Engineer: The target is a gene transfer agent protein from Hyphomicrobiales: MTGTTHRQFFGDEERDFALPNAQAFELERVTGSGFGALARRILSDDYSLADLHQTIRLALIGGGTDPQEAAALLSAYVYPRPVNEARLLTLSIVGAAYFGTDAEGEKEAQ

The starting design is an 84-residue minibinder: MSLEERRRIRRRARRAFRRSQRFPLATGIIAAAAFEAVDEETPEALAEALVEFMEEFVEYLEENPDASEEDIQRYYRRYLRIVA

Predicted structure:
């Protein structure tokens, strides 16, 4: 089964990161660019901190985290950490949205 | 690069990225390589090197599920040299 959710340990537990249409459109609005242009900026040296933080925040919300909790998680586990950690997480998130994912435990057929 | 070669590169990149899902510390690195490889402006030689990198890295992770952060950083540095 193909999905678009990236799941990893973040902060103190496993969390889902996803950009369903509502969050993807909001991400384009708050960063001022289309999804493809945003992904390209993240790949180059041309990203802003806002690009990284808005992607993570909206993906937490899209994955089911309450918006107030998503903001608190960024303050606790993103803002004080090296920027490249945030960058690699955003690449996992946008990668899952672009390429799709396989559900865990669904690997018996290829 | 021909259309057929572009399709092959896209298929390989997508497959490698999907295989990387079980290894979350590496997924971002593989996503970076995948996006660069499928970019239409990327030269064929670079795109091929990137998909080969992704396939080798994923194969390594599948064979070494206890790989350390240092092992993953070694692959990240190799990625950075490929795209430099």
């Amino acid at each position: 089964m193909t999905g678009t959710t990236h799941r990893q340990f973040f902060g103190d537990e496993e969390r889902d990161f996803a950009l369903p249409n509502a969050q993807a459109f909001e991400l384009e609005r708050v960063t001022g660019s289309g999804f493809g242009a945003l992904a390209r900026r993240i790949l180059s040296d041309d990203y802003s901190l806002a690009d990284l933080h808005q992607t993570i925040r909206l993906a937490l919300i899209g994955g089911g985290t309450d918006p107030q909790e998503a903001a608190a998680l960024l303050s606790a586990y993103v803002y004080p950490r090296p920027v490249n950690e945030a960058r690699l997480l955003t690449l996992s998130i946008v990668g899952a949205a672009y390429f799709g994912t396989d559900a865990e435990g669904e690997k018996e057929a290829q | 690069m021909s259309l057929e070669e572009r399709r092959r590169i896209r298929r390989r990149a997508r497959r490698a990225f999907r295989r990387s899902q079980r290894f979350p510390l590496a997924t971002g690195i593989i996503a970076a390589a995948a996006f660069e490889a499928v970019d239409e402006e990327t030269p064929e030689a670079l795109a091929e090197a990137l998909v080969e990198f992704m396939e080798e890295f994923v194969e390594y992770l599948e064979e070494n599920p206890d790989a350390s952060e240092e092992d993953i950083q070694r692959y990240y540095r190799r990625y950075l040299r490929i795209v430099a």

What is the site like?

Analyst: The binder's first two helices meet a largely nonpolar helical surface, including target L43, L91, G95, Y98 and F99, and the loop that follows it. Helix 4 reaches target R87. All structures and outcomes here are computed predictions, plausible but unverified by measurement.

Engineer: Binder E36, in helix 2, has no steady target contact. Would E36M be worth keeping?

Analyst: Yes, predicted binding improves. Methionine packs on target L43, probably suiting that greasy side chain better than a charged glutamate does. E36M joins the working design, the base for further edits.

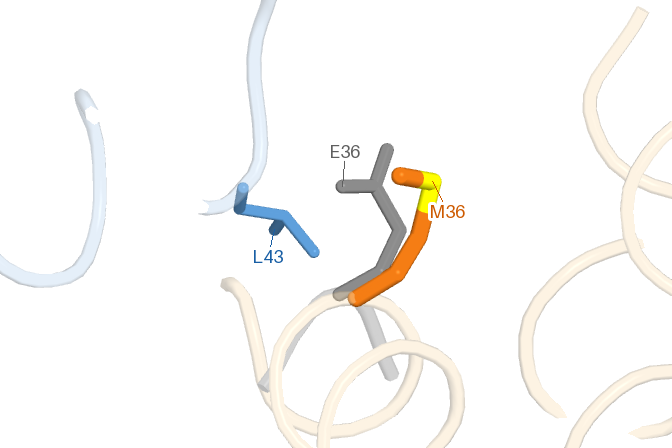
E36M beside target L43, with the old side chain gray, the new one orange and the target blue. In every panel, a dashed line is a polar contact in that particular model; only those that persist from model to model count as bonds in the text.

Engineer: Binder F35, in helix 2, lies against target A39, L43, V94, G95, Y98 and F99. Is F35V an improvement over the working design?

Analyst: No, it's predicted to be a large step backward. The design can't be placed reliably on the target. Valine may be too short for this patch, and its early branching suits helices poorly.

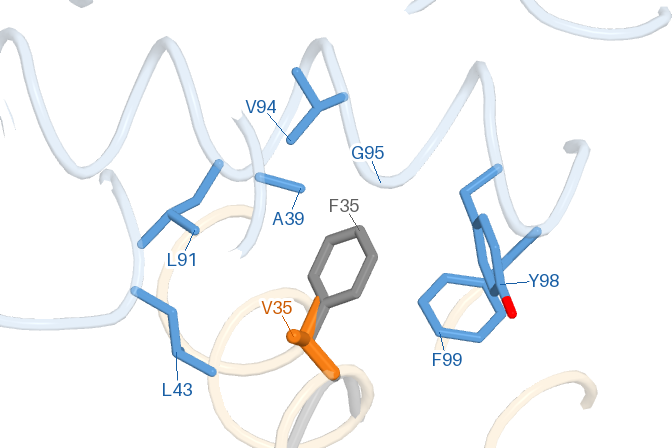
F35V laid onto the earlier pose, with target L43, Y98 and F99.

Engineer: Binder P24, early in helix 2, rests on target Q8. Where does P24N stand against the working design?

Analyst: Far behind in predicted binding. Asparagine only grazes target R7, Q8, F9 and S92, and binder R18 loses target A103. Proline's rigidity may help set the start of the helix.

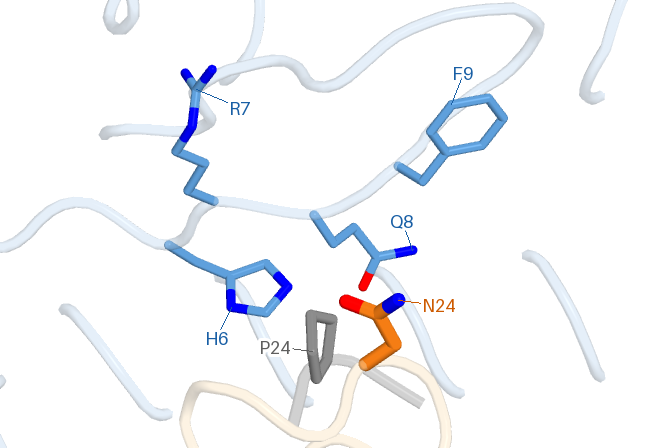
P24N near target H6, R7, Q8 and F9.

Engineer: Binder Y76, in helix 4, hydrogen-bonds to target R87. Would Y76N be worth adopting?

Analyst: No, modelled binding declines sharply. Asparagine finds no lasting partner, probably for lack of reach. Binder F35 also loses target A39, and binder M36 loses target L43.

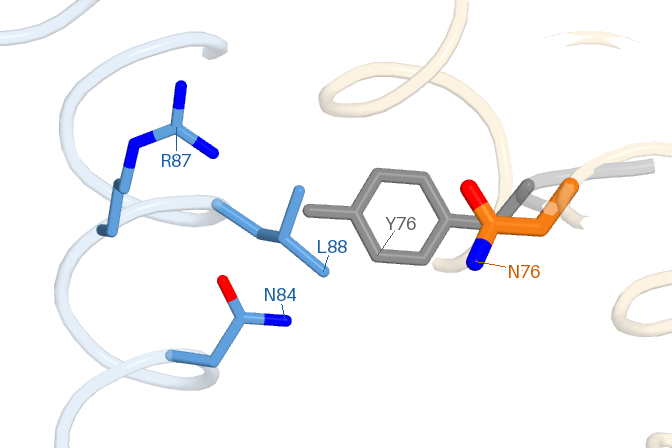
Y76N with target N84, R87 and L88.

Engineer: Binder A32, in helix 2, just brushes target L43 and L91. Does A32N improve on the working design?

Analyst: No, the prediction is much worse. Asparagine hydrogen-bonds to target R87 and meets L91, but binder R18, F35 and M36 lose target A103, A39 and L43, respectively. The added bulk may disturb the surrounding fit.

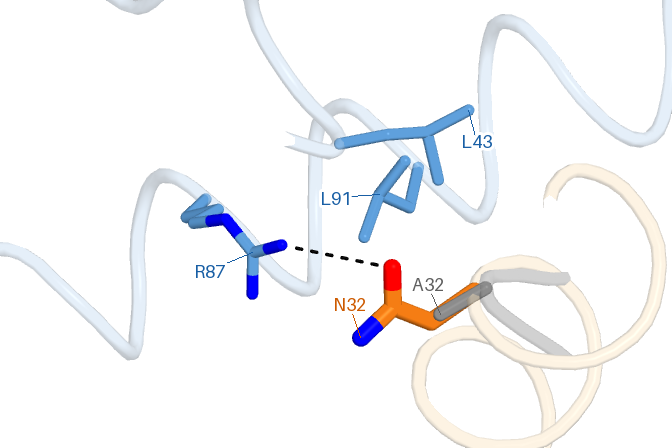
A32N among target L43, R87 and L91.

Engineer: Binder A34, in helix 2, sits against target F99. Where does A34I stand?

Analyst: Far behind, as computed. Isoleucine still touches target F99, but the binder shifts. Binder A31 gains target F99 and binder F35 gains target R40, while binder R10, R14 and F17 lose target Y98, F99 and G95, respectively. The larger side chain probably pries helix 1 away.

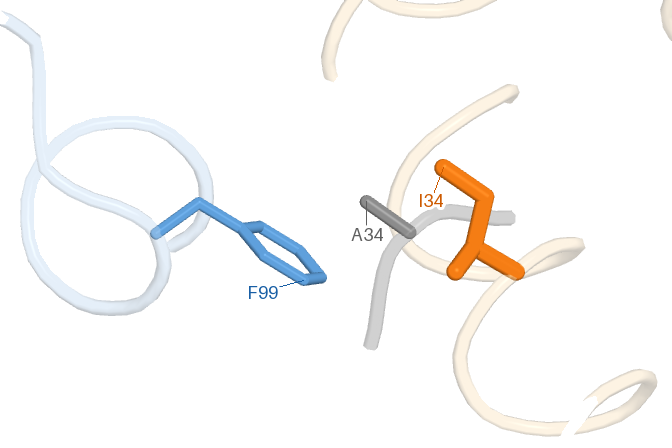
A34I beside target F99.

Engineer: Binder R18, in helix 1, hydrogen-bonds to the backbone of target F99 and lies along target G100 through A103. Would R18N be worth keeping?

Analyst: No, predicted binding falls steeply. Asparagine touches target T101 and D102 and bonds to the latter's backbone, while binder R14 gains a salt bridge to target D102. These apparently can't replace arginine's long reach along the loop.

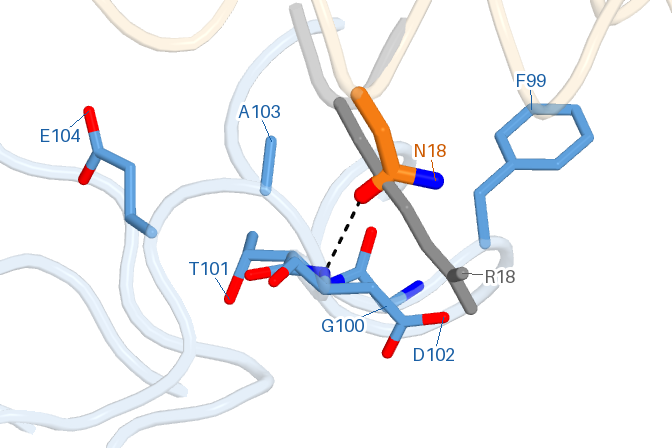
R18N alongside target F99 through E104.

Engineer: Binder R14, in helix 1, leans on target F99. Is R14M an improvement?

Analyst: No, it's a predicted step backward. Methionine touches target F99 too, so the contacts don't explain the loss.

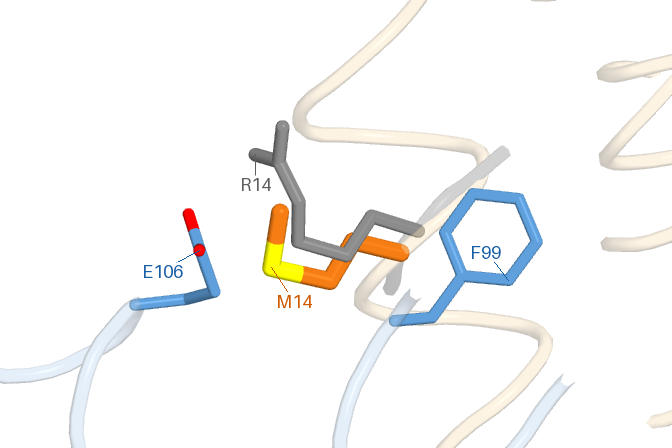
R14M with target F99 and E106.

Engineer: Binder G28, in helix 2, hydrogen-bonds through its backbone to target S92. How does G28S compare with the working design?

Analyst: It's predicted to trail badly. Serine keeps the bond and adds contact with target L88, while binder R18 loses target A103. The helices may approach too closely here for even a small side chain.

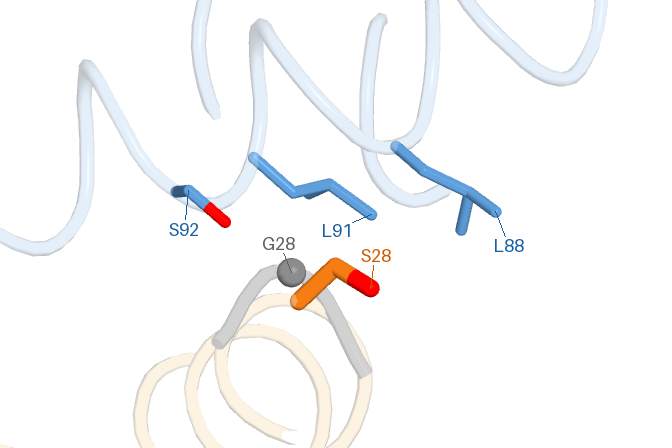
G28S near target L88, L91 and S92.

Engineer: Binder A31, in helix 2, rests against target L91. Would A31K be worth adopting?

Analyst: No, expected binding drops greatly, and no dependable bound arrangement emerges. A long, charged lysine probably can't fit this close, largely nonpolar spot.

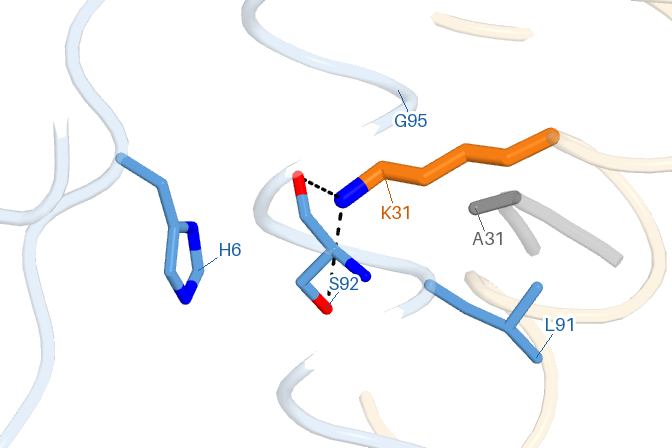
A31K with target H6, L91, S92 and G95.

Engineer: Back to binder A32 and its light touch on target L43 and L91. Is A32W an improvement?

Analyst: No, it's a large predicted setback. Tryptophan contacts target L43, R87, L88 and L91, yet the same contacts vanish elsewhere as with A32N. A polar and an aromatic replacement sharing those losses suggests that size is the problem.

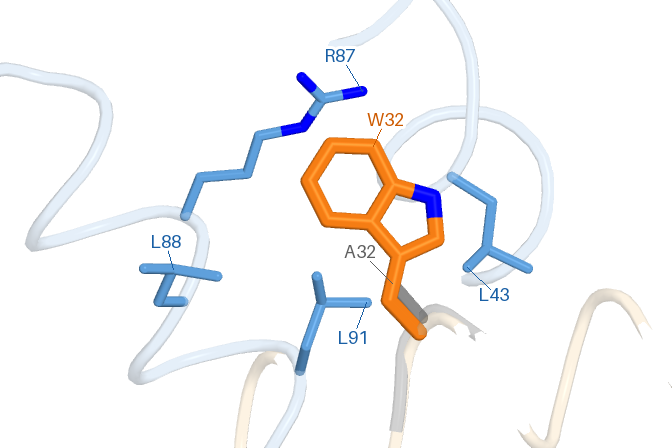
A32W among target L43, R87, L88 and L91.

Engineer: Binder R18 holds the target's F99 backbone and the loop beyond. Where does R18L stand?

Analyst: Far behind in modelled binding. Leucine keeps only target T101 and D102, and its side chain can't hydrogen-bond. Together with R18N, this suggests the position needs both length and a hydrogen-bond donor.

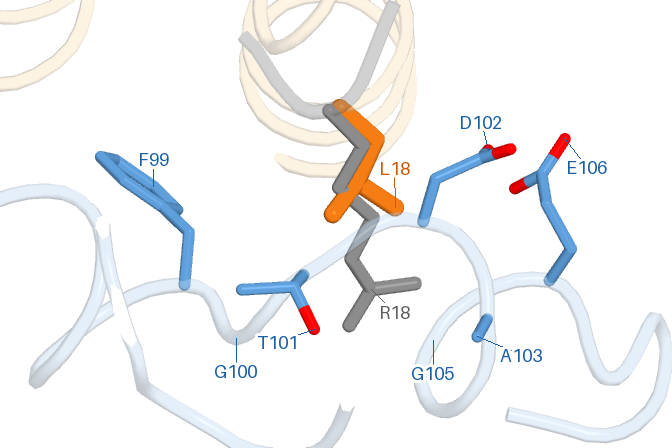
R18L alongside target F99 through A103.

Engineer: Binder F35 covers the patch around target L43, Y98 and F99. Would F35W be worth keeping?

Analyst: No, predicted binding declines heavily. Tryptophan meets the target's own F35, plus A39, L43 and Y98, but leaves target V94, G95 and F99. Binder R18 and M36 lose target A103 and L43, respectively. The larger ring probably can't settle into the same space.

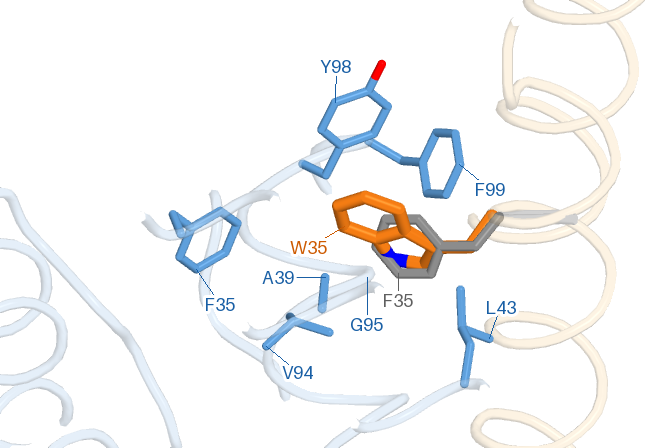
Binder F35W with target F35, A39, L43, Y98 and F99.

Engineer: Binder Y76 has that hydrogen bond to target R87. Does Y76L improve on the working design?

Analyst: No, computed binding is worse. Leucine makes no stable target contact, and binder R10 and R18 lose target Y98 and A103, respectively. Like asparagine, it probably can't substitute for tyrosine's far-reaching hydroxyl.

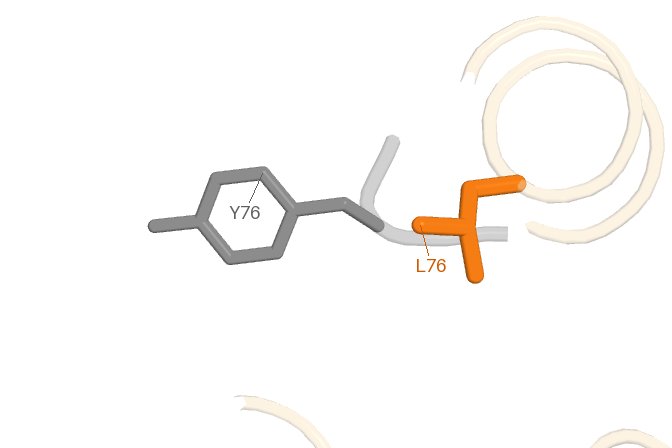
Y76L, with the old binder laid onto the new pose and no target residue close enough to draw.

Engineer: Binder T27, in helix 2, nestles against target H6 and S92. Where does T27S stand?

Analyst: Behind the working design, by prediction. Serine hydrogen-bonds to target S92 but gives up H6, and binder R18 loses target A103. Threonine's methyl group likely supplies useful packing.

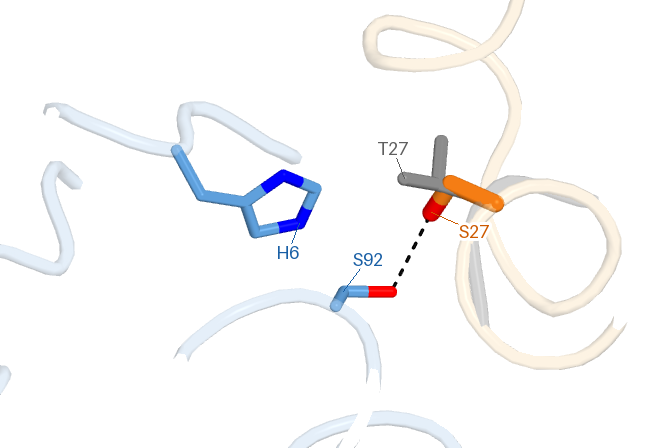
T27S beside target H6 and S92.

Engineer: Binder F17, in helix 1, covers target G95, A96 and F99. Would F17Q be worth adopting?

Analyst: No, predicted binding is much weaker. Glutamine retains only target F99, while binder R14 loses that residue and binder M36 loses target L43. The target's small glycine and alanine probably leave a flat surface better suited to a nonpolar ring.

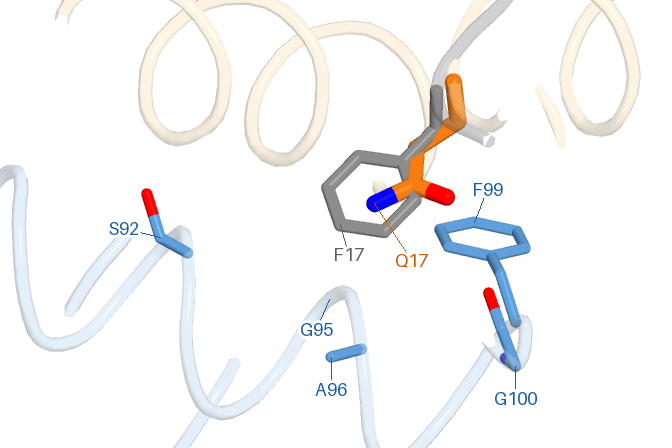
F17Q with target G95, A96 and F99.

Engineer: Binder F35 again, touching target A39, L43, V94, G95, Y98 and F99. Is F35L an improvement?

Analyst: Yes, a predicted improvement, so it joins E36M in the working design. Leucine keeps target L43, Y98 and F99, and binder V38 gains target Y98. It may reach where valine can't, while letting the helix seat more comfortably than either aromatic does.

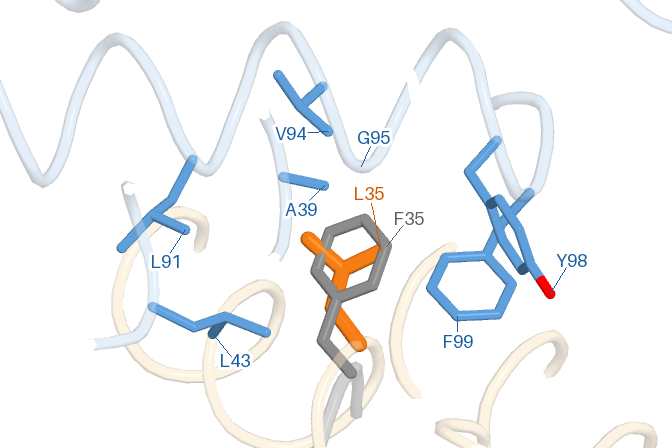
F35L among target L43, V94, Y98 and F99.

Engineer: With L35 in place, binder T27 still touches target H6 and S92. Where does T27S stand now?

Analyst: Behind again in predicted binding. Serine once more bonds to target S92 and lets go of H6, which supports a role for the methyl group in both backgrounds.

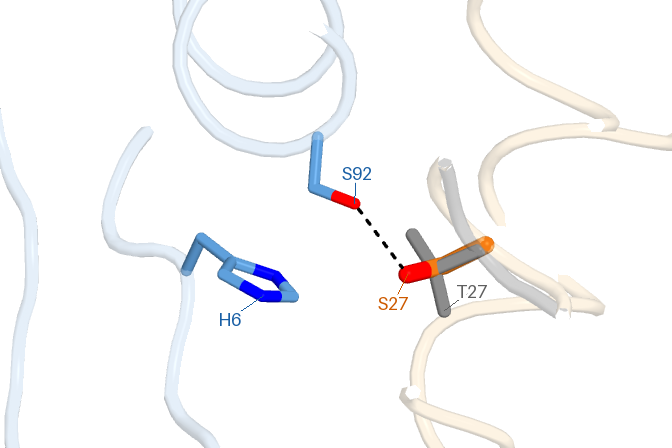
T27S in the L35 design, with target H6 and S92.

Engineer: Binder R10, in helix 1, hydrogen-bonds to target Y98. Would R10E be worth keeping?

Analyst: Not especially; predicted binding barely changes, and R10 stays. Glutamate only skims target Y98, so neither that bond nor the positive charge seems to matter much.

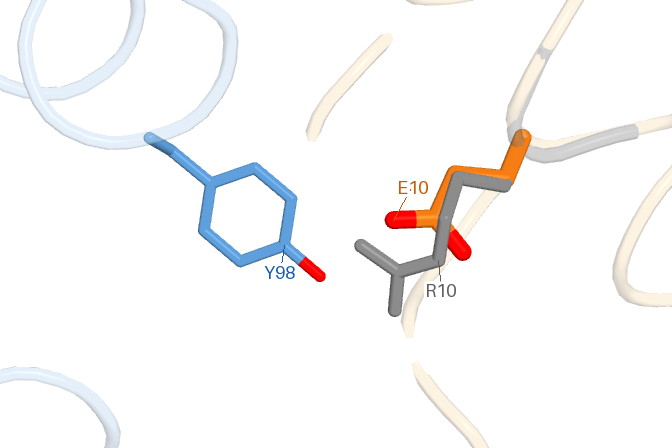
R10E beside target Y98.

Engineer: Which design is best overall?

Analyst: The one carrying E36M and F35L, predicted to bind far better than the start: MSLEERRRIRRRARRAFRRSQRFPLATGIIAAAALMAVDEETPEALAEALVEFMEEFVEYLEENPDASEEDIQRYYRRYLRIVA

Its interface is modelled with confidence. In it, binder Y76 bonds to target N84 instead of R87, and binder M36 no longer shows steady packing on target L43, so the reason for methionine's benefit stays tentative.

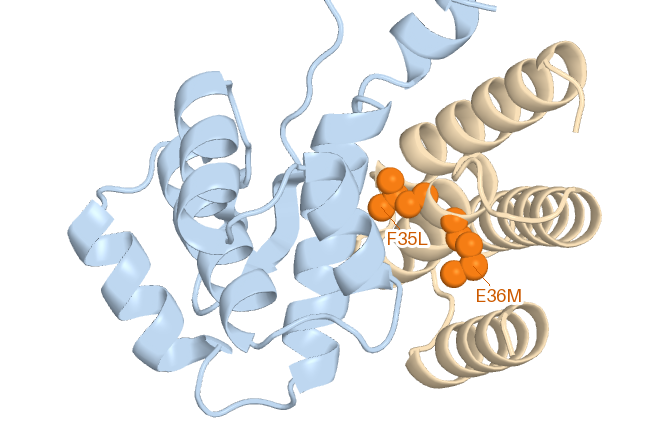
The final complex, with the target pale blue, the binder pale orange and the E36M and F35L side chains as orange spheres.

Engineer: So what does this target want from a binder?

Analyst: The predictions favor a close nonpolar fit around target L43, G95, Y98 and F99. On the binder, that means phenylalanine at 17, methionine over glutamate at 36, and leucine at 35, where valine seems too short and tryptophan too large. Binder G28, A31, A32 and A34 are best left small, since every enlargement tried is predicted to cost heavily, even when it adds contacts.

Around that core, the predictions favor long hydrogen-bonding side chains: binder R18 for the target's F99 backbone and adjoining loop, and binder Y76 for target N84 or R87. They also favor keeping binder R14, P24 and T27, while position 10 tolerates a charge reversal. Avoid crowding the small positions, shortening R18 or Y76, or assuming that more contacts mean a better fit.